# A minibinder against bacterial methylmalonyl-CoA epimerase

Target, methylmalonyl-CoA epimerase: MIGKLNHIAIIVGDLEAAIERFHQLFGARLLEREFLDESQTDVAVLDLNGVHVELLSSPDETSRVGRILRERGEGVHHLSFHTDHIEAELERLHRKGVRLLDERPRRGLHGRKIAFLDPTSTDGVLIELVQEPESDHQ

Starting binder: MKKSFSELFDEAEAFVDDFIEENGPDNFEKFRDEIEKFRKKIKDEADPDDQVDLSLLMYQLYKRR

Computed backbone of the complex, before any changes:
């Protein structure tokens, strides 16, 4: 079964302005900043009262995020939910008729396992499942 | 060979437009099947993150049409 919301990812046009806006309006605090060179994705993770908000932007109009900004504009990109058993959860959802964009988990940031569901099965909402890495010593 | 996201997006948009012209805008179950076939067709030309976003954009294009 899925657990708590892990994060909300939002695509924005101006990352620095969005970080400041979330801080000024809602008291969100910046936890991490990272630029992913290969995809040209600029990432900021905010803490918004215990919920993580991942802001995404790109300086490159030809990148994936840059093209999405041009074609769709700003907005929520996906919701991510924790699971303790991602392989079992994917199989369970598949048996219930949910289509999967990732039939098997793949590696995400910080050693996490991730997999996306097909938004045609979830009313156009892109949903990610995430499993945190296990501790070697419990 | 990998294609650019822009090239793949153009292909995906054309796919959605052709589907709607042939089948109309009210055949969602068939659309879901065809979009999955499209994803398999481009699997070796797109990385996983591109495939995810193309799938979302194709859904959005279909609903907008």
């Amino acid at each position: 079964m899925i657990g708590k919301l892990n994060h909300i990812a939002i695509i924005v046009g101006d990352l620095e302005a969005a970080i400041e806006r979330f801080h000024q309006l809602f008291g969100a605090r910046l936890l991490e900043r990272e630029f992913l060179d290969e995809s040209q994705t600029d990432v900021a993770v905010l803490d918004l009262n215990g919920v993580h908000v991942e802001l995404l932007s790109s300086p490159d109009e030809t990148s994936r995020v840059g093209r999405i900004l041009r074609e769709r504009g700003e907005g929520v990109h996906h919701l991510s939910f924790h699971t303790d058993h991602i392989e079992a959860e994917l199989e369970r959802l598949h048996r219930k008729g949910v289509r999967l964009l990732d039939e098997r988990p793949r590696r995400g940031l910080h050693g996490r396992k991730i997999a996306f569901l097909d938004p045609t099965s979830t009313d156009g909402v892109l949903i990610e499942l995430v499993q945190e890495p296990e501790s070697d010593h419990q | 060979m990998k294609k650019s996201f822009s090239e793949l997006f153009d292909e995906a948009e054309a796919f959605v437009d052709d589907f709607i012209e042939e089948n109309g805008p009210d055949n969602f179950e068939k659309f879901r099947d065809e979009i999955e076939k499209f994803r398999k067709k481009i699997k070796d030309e797109a990385d996983p993150d591109d495939q995810v976003d193309l799938s979302l954009l194709m859904y959005q294009l279909y609903k907008r049409r």

Every structure and binding outcome here was predicted by computation, and none was measured in an assay.

## Helices 1 and 3 against the target's R67, E71 and R72

The first mutant combined F9Y and Q60Y, and was predicted to bind better than the starting design. On binder helix 1, F9 had rested against the target's R67 and E71. Tyrosine, the same ring plus a hydroxyl, kept both contacts and added a hydrogen bond to E71. On helix 3, Y60 lay against the target's R72, as the glutamine had. Either mutation could have helped, and both were carried forward in the current lead.

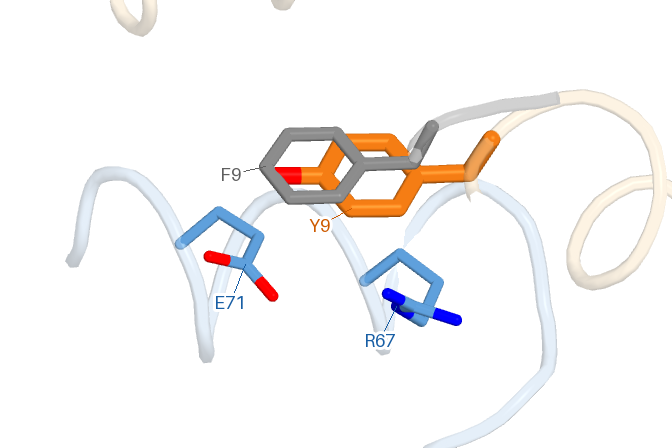
F9Y, with the old side chain in gray, the new one in orange and the target's R67 and E71 in blue. In every panel, a dashed line is a polar contact in that particular model; the description keeps to bonds found in a majority of the models.

Next to the current lead, the mutant with R32L and L56P was predicted to bind far worse. Binder R32, on helix 2, had touched the target's R99 and T120, while L56, on helix 3, covered the target's P119 and L126. The mutant could not be placed reliably, so its contacts were unknown. Proline probably distorted helix 3, though losing the arginine may also have mattered.

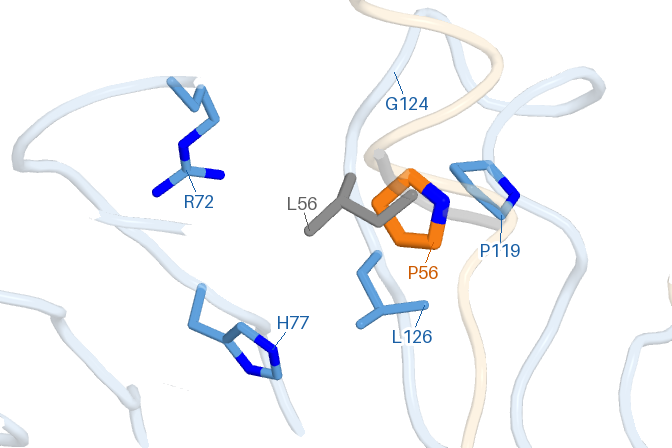
L56P laid onto the earlier design's pose, near the target's H77, P119 and L126.

With Y9W and L57I, the binder's modelled hold on the target was essentially unchanged, and neither mutation was kept. W9 gave up the hydrogen bond to the target's E71, but its larger ring reached I68 as well as R67 and E71. On helix 3, I57 met the target's I68 just as leucine had. The extra packing, and a new backbone hydrogen bond between binder S6 and target R67, may have offset the loss.

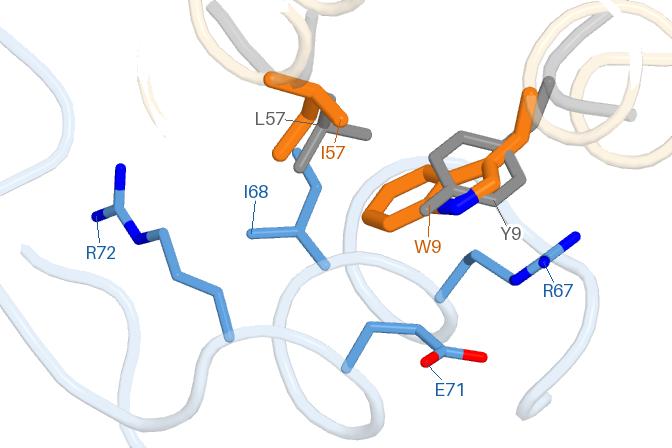
Y9W and L57I beside the target's R67, I68, E71 and R72.

Following Y59F and R64Y, both on helix 3, the binder was expected to bind less tightly. F59 still lay against the target's T120 and G124 but, lacking the hydroxyl, no longer reached D123. The binder's R64 had only grazed the target's E71, and Y64 found no lasting partner. Binder Y9 also lost its hydrogen bond to E71, so several small losses may have added up.

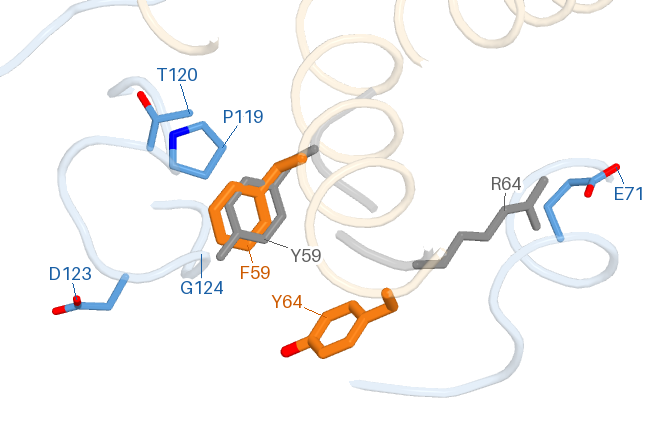
The binder's Y59F and R64Y, with the target's E71, T120, D123 and G124.

## The start of helix 1 and the rim of the interface

For S6P and E22K, the predicted effect on binding was favorable. Near the start of helix 1, where proline is usually tolerated, P6 traded serine's hydrogen bond with the target's R67 for packing against T62. Binder L57 gained contact with the target's R67 and E71, while binder F5 and D10 let go of R67. Position 22 made no stable contact as either residue. Helix 1 may have settled differently, but the gain could not be assigned to one mutation. Both joined the current lead.

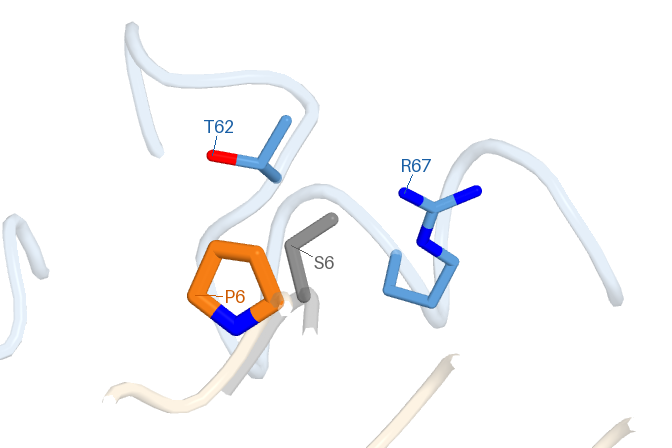
S6P beside the target's T62 and R67.

Mutated by P6D and R39L, the binder was predicted to bind less strongly. D6 formed salt bridges with the target's R67 and R70, and binder D10 recovered its bridge to R67. On helix 2, however, R39 had lain along the target's L101 and paired with D118, whereas leucine only brushed L101. Binder L57 and Y60 also lost contacts. Apparently the new salt bridges did not cover these costs.

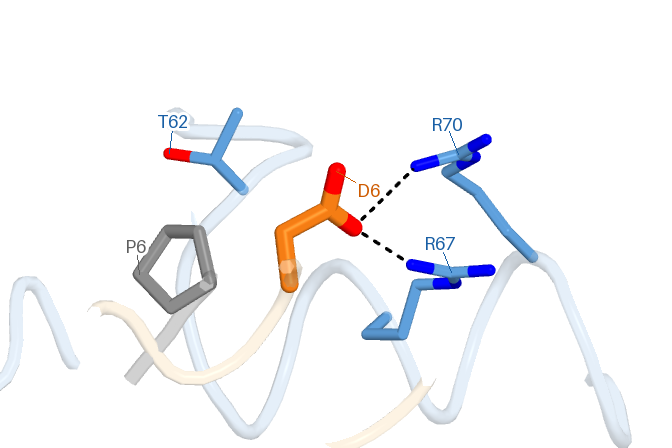
P6D with the target's T62, R67 and R70.

When D44P and Q51I were made, the computed binding improved. Neither position 44, on helix 2, nor position 51, on helix 3, touched the target steadily before or after, so the contacts did not explain the gain. An effect on the binder's own fold was possible. This mutant became the current lead.

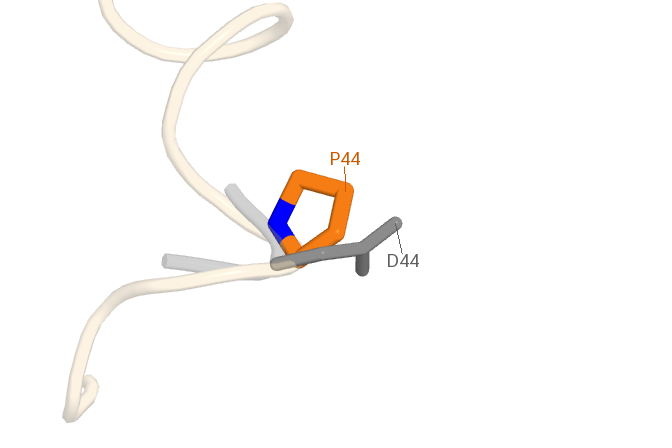
D44P, with no target residue close enough to be drawn.

## The two flanks, around the target's R99 and R72

Compared with the current lead, the mutant carrying R32K and Y60L was predicted to bind about equally well, and it was not adopted. K32 stayed against the target's R99 and T120 but lacked arginine's hydrogen bonds with R99 and S121. Likewise, L60 stayed against the target's R72 without the hydrogen bond that tyrosine had by then acquired. This suggested that those bonds contributed little as long as the packing survived.

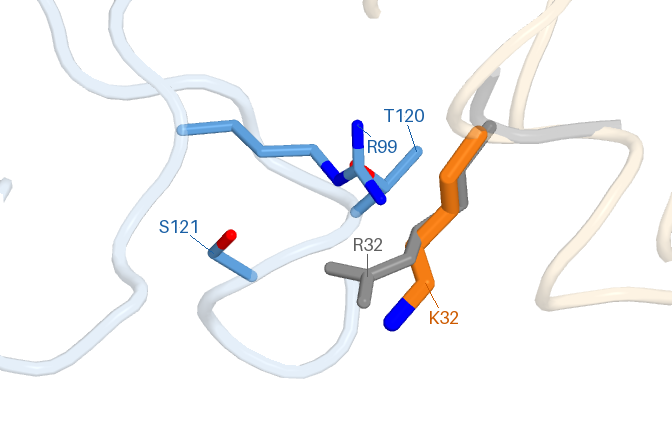
R32K beside the target's R99, T120 and S121.

In the mutant with Y9N and Y60Q, the predicted grip on the target was weaker. N9 lost tyrosine's contacts with the target's R67 and E71, and binder F5 and P6 came away from the target's T62, S63 and R64. Q60 still hydrogen-bonded to the target's R72, though it no longer packed there. A plausible reading was that helix 1 needed a large ring at position 9 to stay seated.

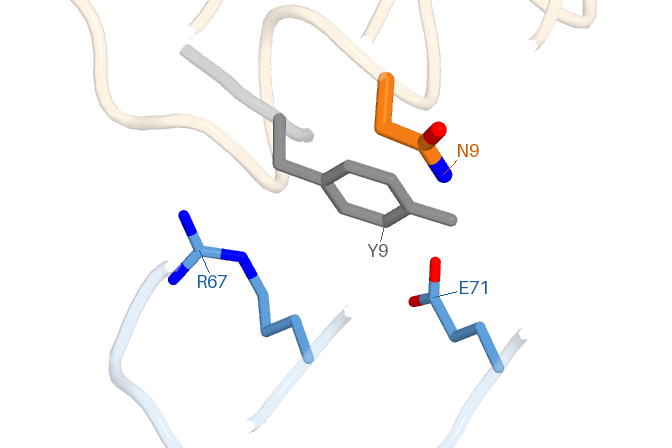
Y9N opposite the target's R67 and E71.

## Helix 2 and the target's L101 and D118

After E36K and R39E, two charge reversals on helix 2, the binder was expected to bind less tightly. E36 had formed a salt bridge with the target's R99, and K36 instead hydrogen-bonded to the backbone of the target's L100. E39 put a negative charge beside the target's D118, arginine's former partner, and lost the contact with L101. The original charges seemed to complement this surface better.

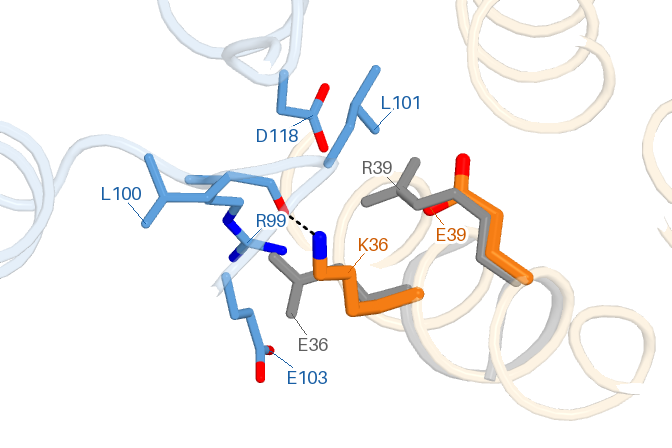
E36K and R39E with the target's R99, L100, L101 and D118.

The computed outlook for R39L with S55A was unfavorable. Again L39 lost the salt bridge to the target's D118 and scarcely reached L101. On helix 3, A55 kept serine's contact with the target's L101 and added P119. Binder K40 and K43 found polar partners in the target's E103 and the backbone of L101, but binder F5 and P6 lost packing. R39L had now appeared in two weaker mutants, making it the likelier cause.

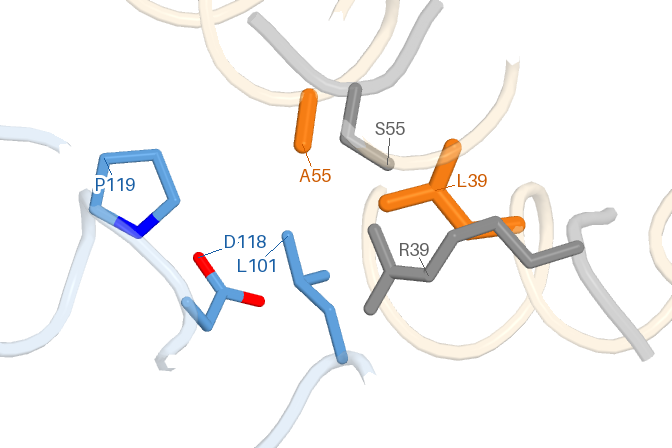
S55A and R39L near the target's L101, D118 and P119.

## Helix 3 across the middle of the site

Given D49F and Y59L, the binder was predicted to bind far less strongly. D49 had paired with the target's R106, and phenylalanine exchanged that salt bridge for packing against I114 and F116. Farther along helix 3, L59 touched the target's P119 and T120, where tyrosine had covered T120 and G124, and binder Y60 shifted its hydrogen bond from target R72 to the backbone of E71. New hydrophobic contacts apparently could not replace the charge pair, the tyrosine, or both.

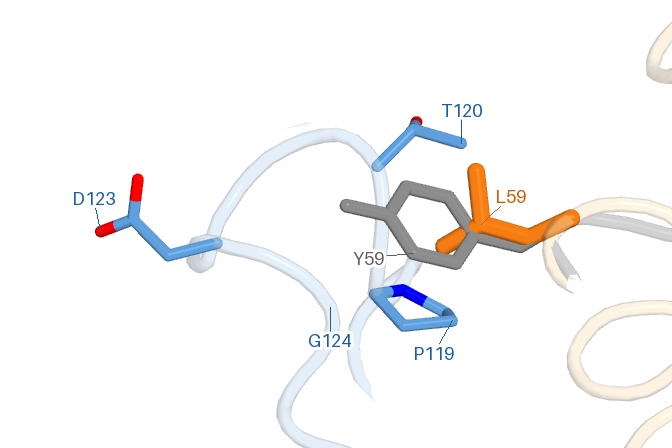
Y59L beside the target's P119, T120, D123 and G124.

With E29V and D53P in place, the modelled binding was far worse. E29, on helix 2, had only skimmed the target's R99, and valine made no stable contact. Binder D53 had done much more, forming a salt bridge with the target's R64, hydrogen-bonding to H77 and touching I68. Proline retained only packing against that arginine and probably strained helix 3, so it was the stronger suspect. Binder R32 also lost its hydrogen bonds to the target.

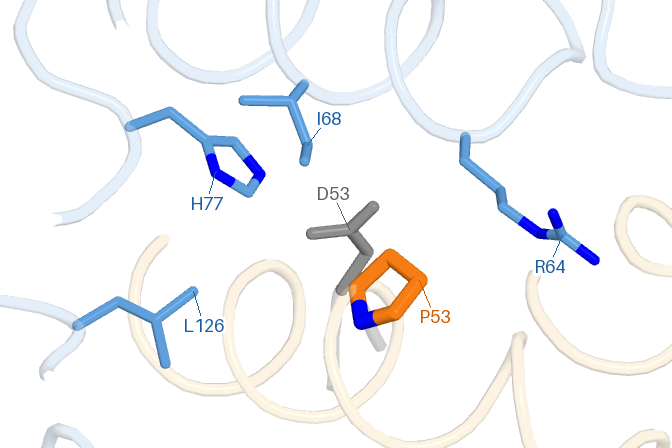
D53P among the target's R64, I68, H77 and L126.

Set beside the current lead, the mutant with P6S and Y60E was predicted to bind about as well, and the lead stood. Binder S6 and D10 regained their polar contacts with the target's R67, and E60 formed a salt bridge with the target's R72. In exchange, binder D50 lost its bridge to target R64, and binder L57 left target R67 and I68. Gains and losses appeared to cancel.

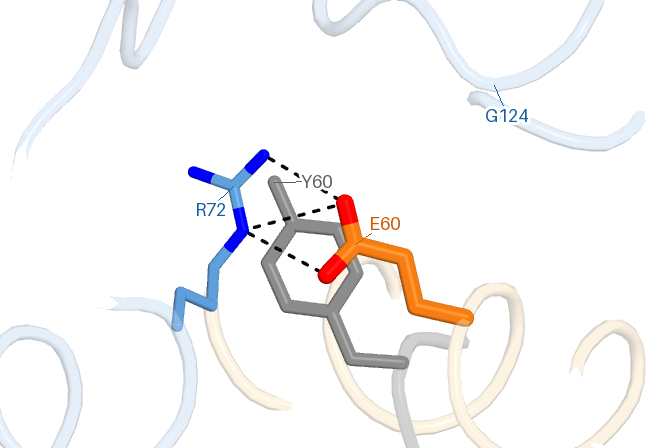
Y60E with the target's R72 and G124.

In the mutant carrying F5W and L56K, the computed hold on the target was weaker. F5 had lain across the target's S63, R64 and R67. W5 kept only R67 of these and hydrogen-bonded to the target's E71, a bond that binder Y9 lost. K56 still touched the target's L126 but not P119. The bulkier ring may have displaced helix 1, and a charge probably suited leucine's nonpolar patch poorly.

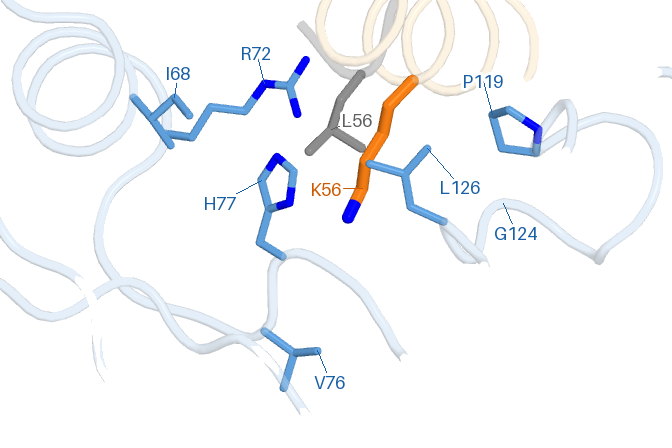
L56K among target residues including I68, H77, P119 and L126.

## Contacts with the target's R64, E71 and D118

Following Y9E and R39T, the binder was expected to bind far less tightly. E9 made a salt bridge with the target's R67, but it lacked the ring's packing and sat near the like-charged E71. T39 held neither the target's L101 nor D118, and binder F5, P6 and R32 lost contacts too. Weakening helices 1 and 2 together might have explained the size of the drop.

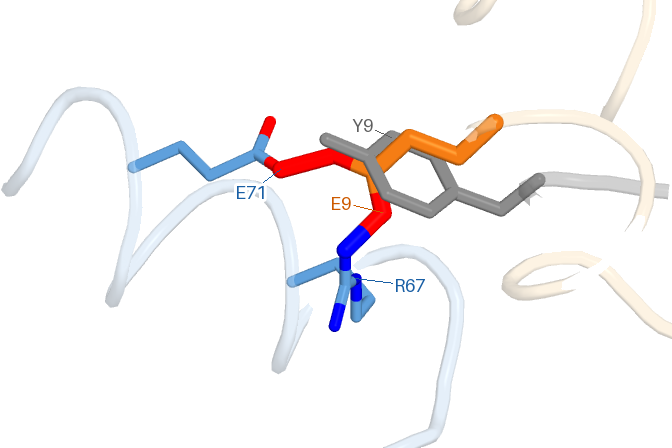
Y9E beside the target's R67 and E71.

For D53G and L57Q, the predicted effect on binding was strongly unfavorable. Binder D53 had engaged the target's R64, I68 and H77, and L57, a turn along helix 3, had leaned on the target's R67, I68 and E71. No trustworthy model of the mutant complex emerged. Glycine removed the carboxylate and probably loosened the helix, while glutamine made a hydrophobic position polar, and either could have contributed.

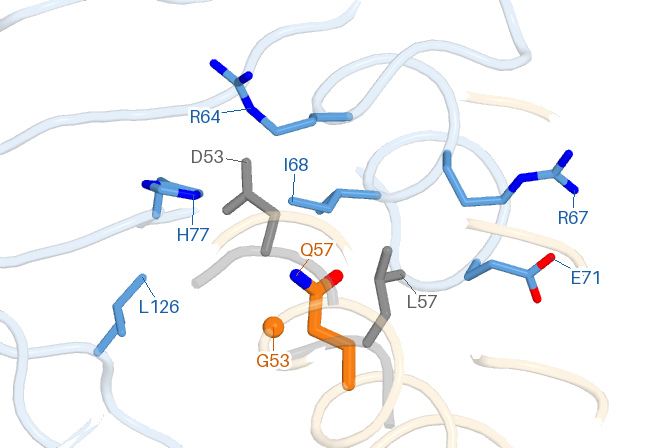
L57Q and D53G laid onto the earlier design's pose, with the target's R64, R67, I68, E71 and H77.

Mutated by R39N and R64G, the binder was predicted to bind less strongly. The short, neutral N39 lost the salt bridge to the target's D118 and hardly reached L101. In the current lead the binder's R64 had paired with the target's E71, and glycine lost that contact. Each mutation thus removed a charge pair, and their costs could not be separated.

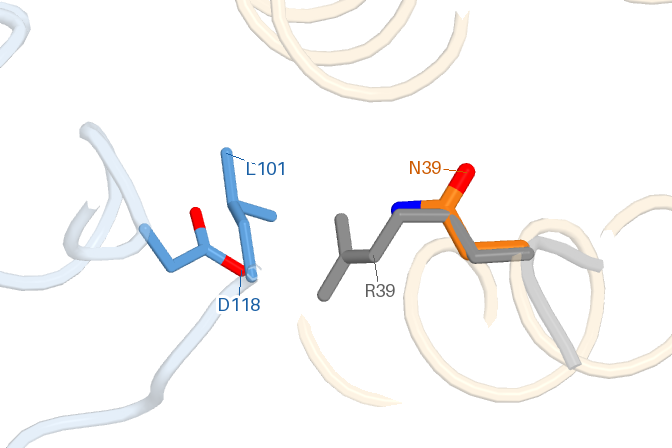
R39N near the target's L101 and D118.

## The whole interface

The best design was the lead established by D44P and Q51I, which also carried S6P, F9Y, E22K and Q60Y. It was predicted to bind far better than the starting binder, and its interface was modelled with confidence.

Final binder: MKKSFPELYDEAEAFVDDFIEKNGPDNFEKFRDEIEKFRKKIKPEADPDDIVDLSLLMYYLYKRR

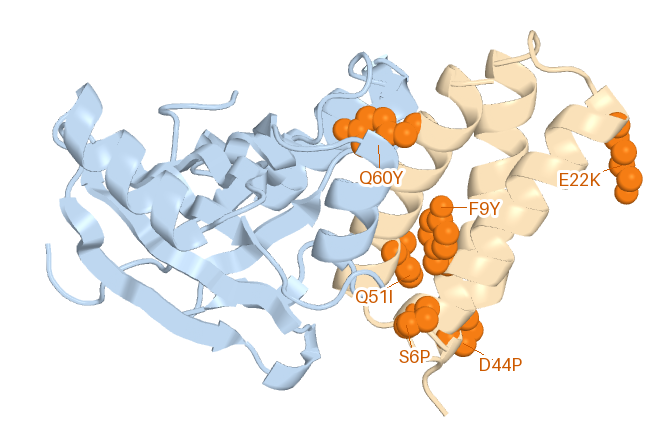
The final complex, with the target in pale blue, the binder in pale orange and the side chains that differ from the start as orange spheres.

Because mutations always came in pairs, the preferences of single positions remained inferences. The predictions favored an unbroken helix 3 with a hydrophobic face: binder V52 and L56 on the patch formed by the target's L101, F116, P119 and L126, leucine or isoleucine at 57 against target I68, and tyrosine at 59 over target T120 and G124. Beside that face they favored acids, with binder D49 meeting target R106 and binder D53 meeting target R64 and H77.

On helix 2, they favored arginine at 39, long enough to lie along the target's L101 and charged to pair with D118. Every mutant that replaced it fared worse. Glutamate at 36 suited the target's R99. On helix 1, they favored phenylalanine at 5 and an aromatic ring at 9, tyrosine or tryptophan, against the target's R67 and E71. Arginine at binder position 64 also seemed worth keeping. Other binder positions looked more forgiving, with proline or serine at 6, arginine or lysine at 32, and tyrosine, leucine or glutamate at 60.

The predictions disfavored proline or glycine in the middle of helix 3, a charge at binder position 56, a small polar or acidic residue at 9, reversed charges on helix 2, and hydrophobic replacements for the salt bridges at 39 and 49.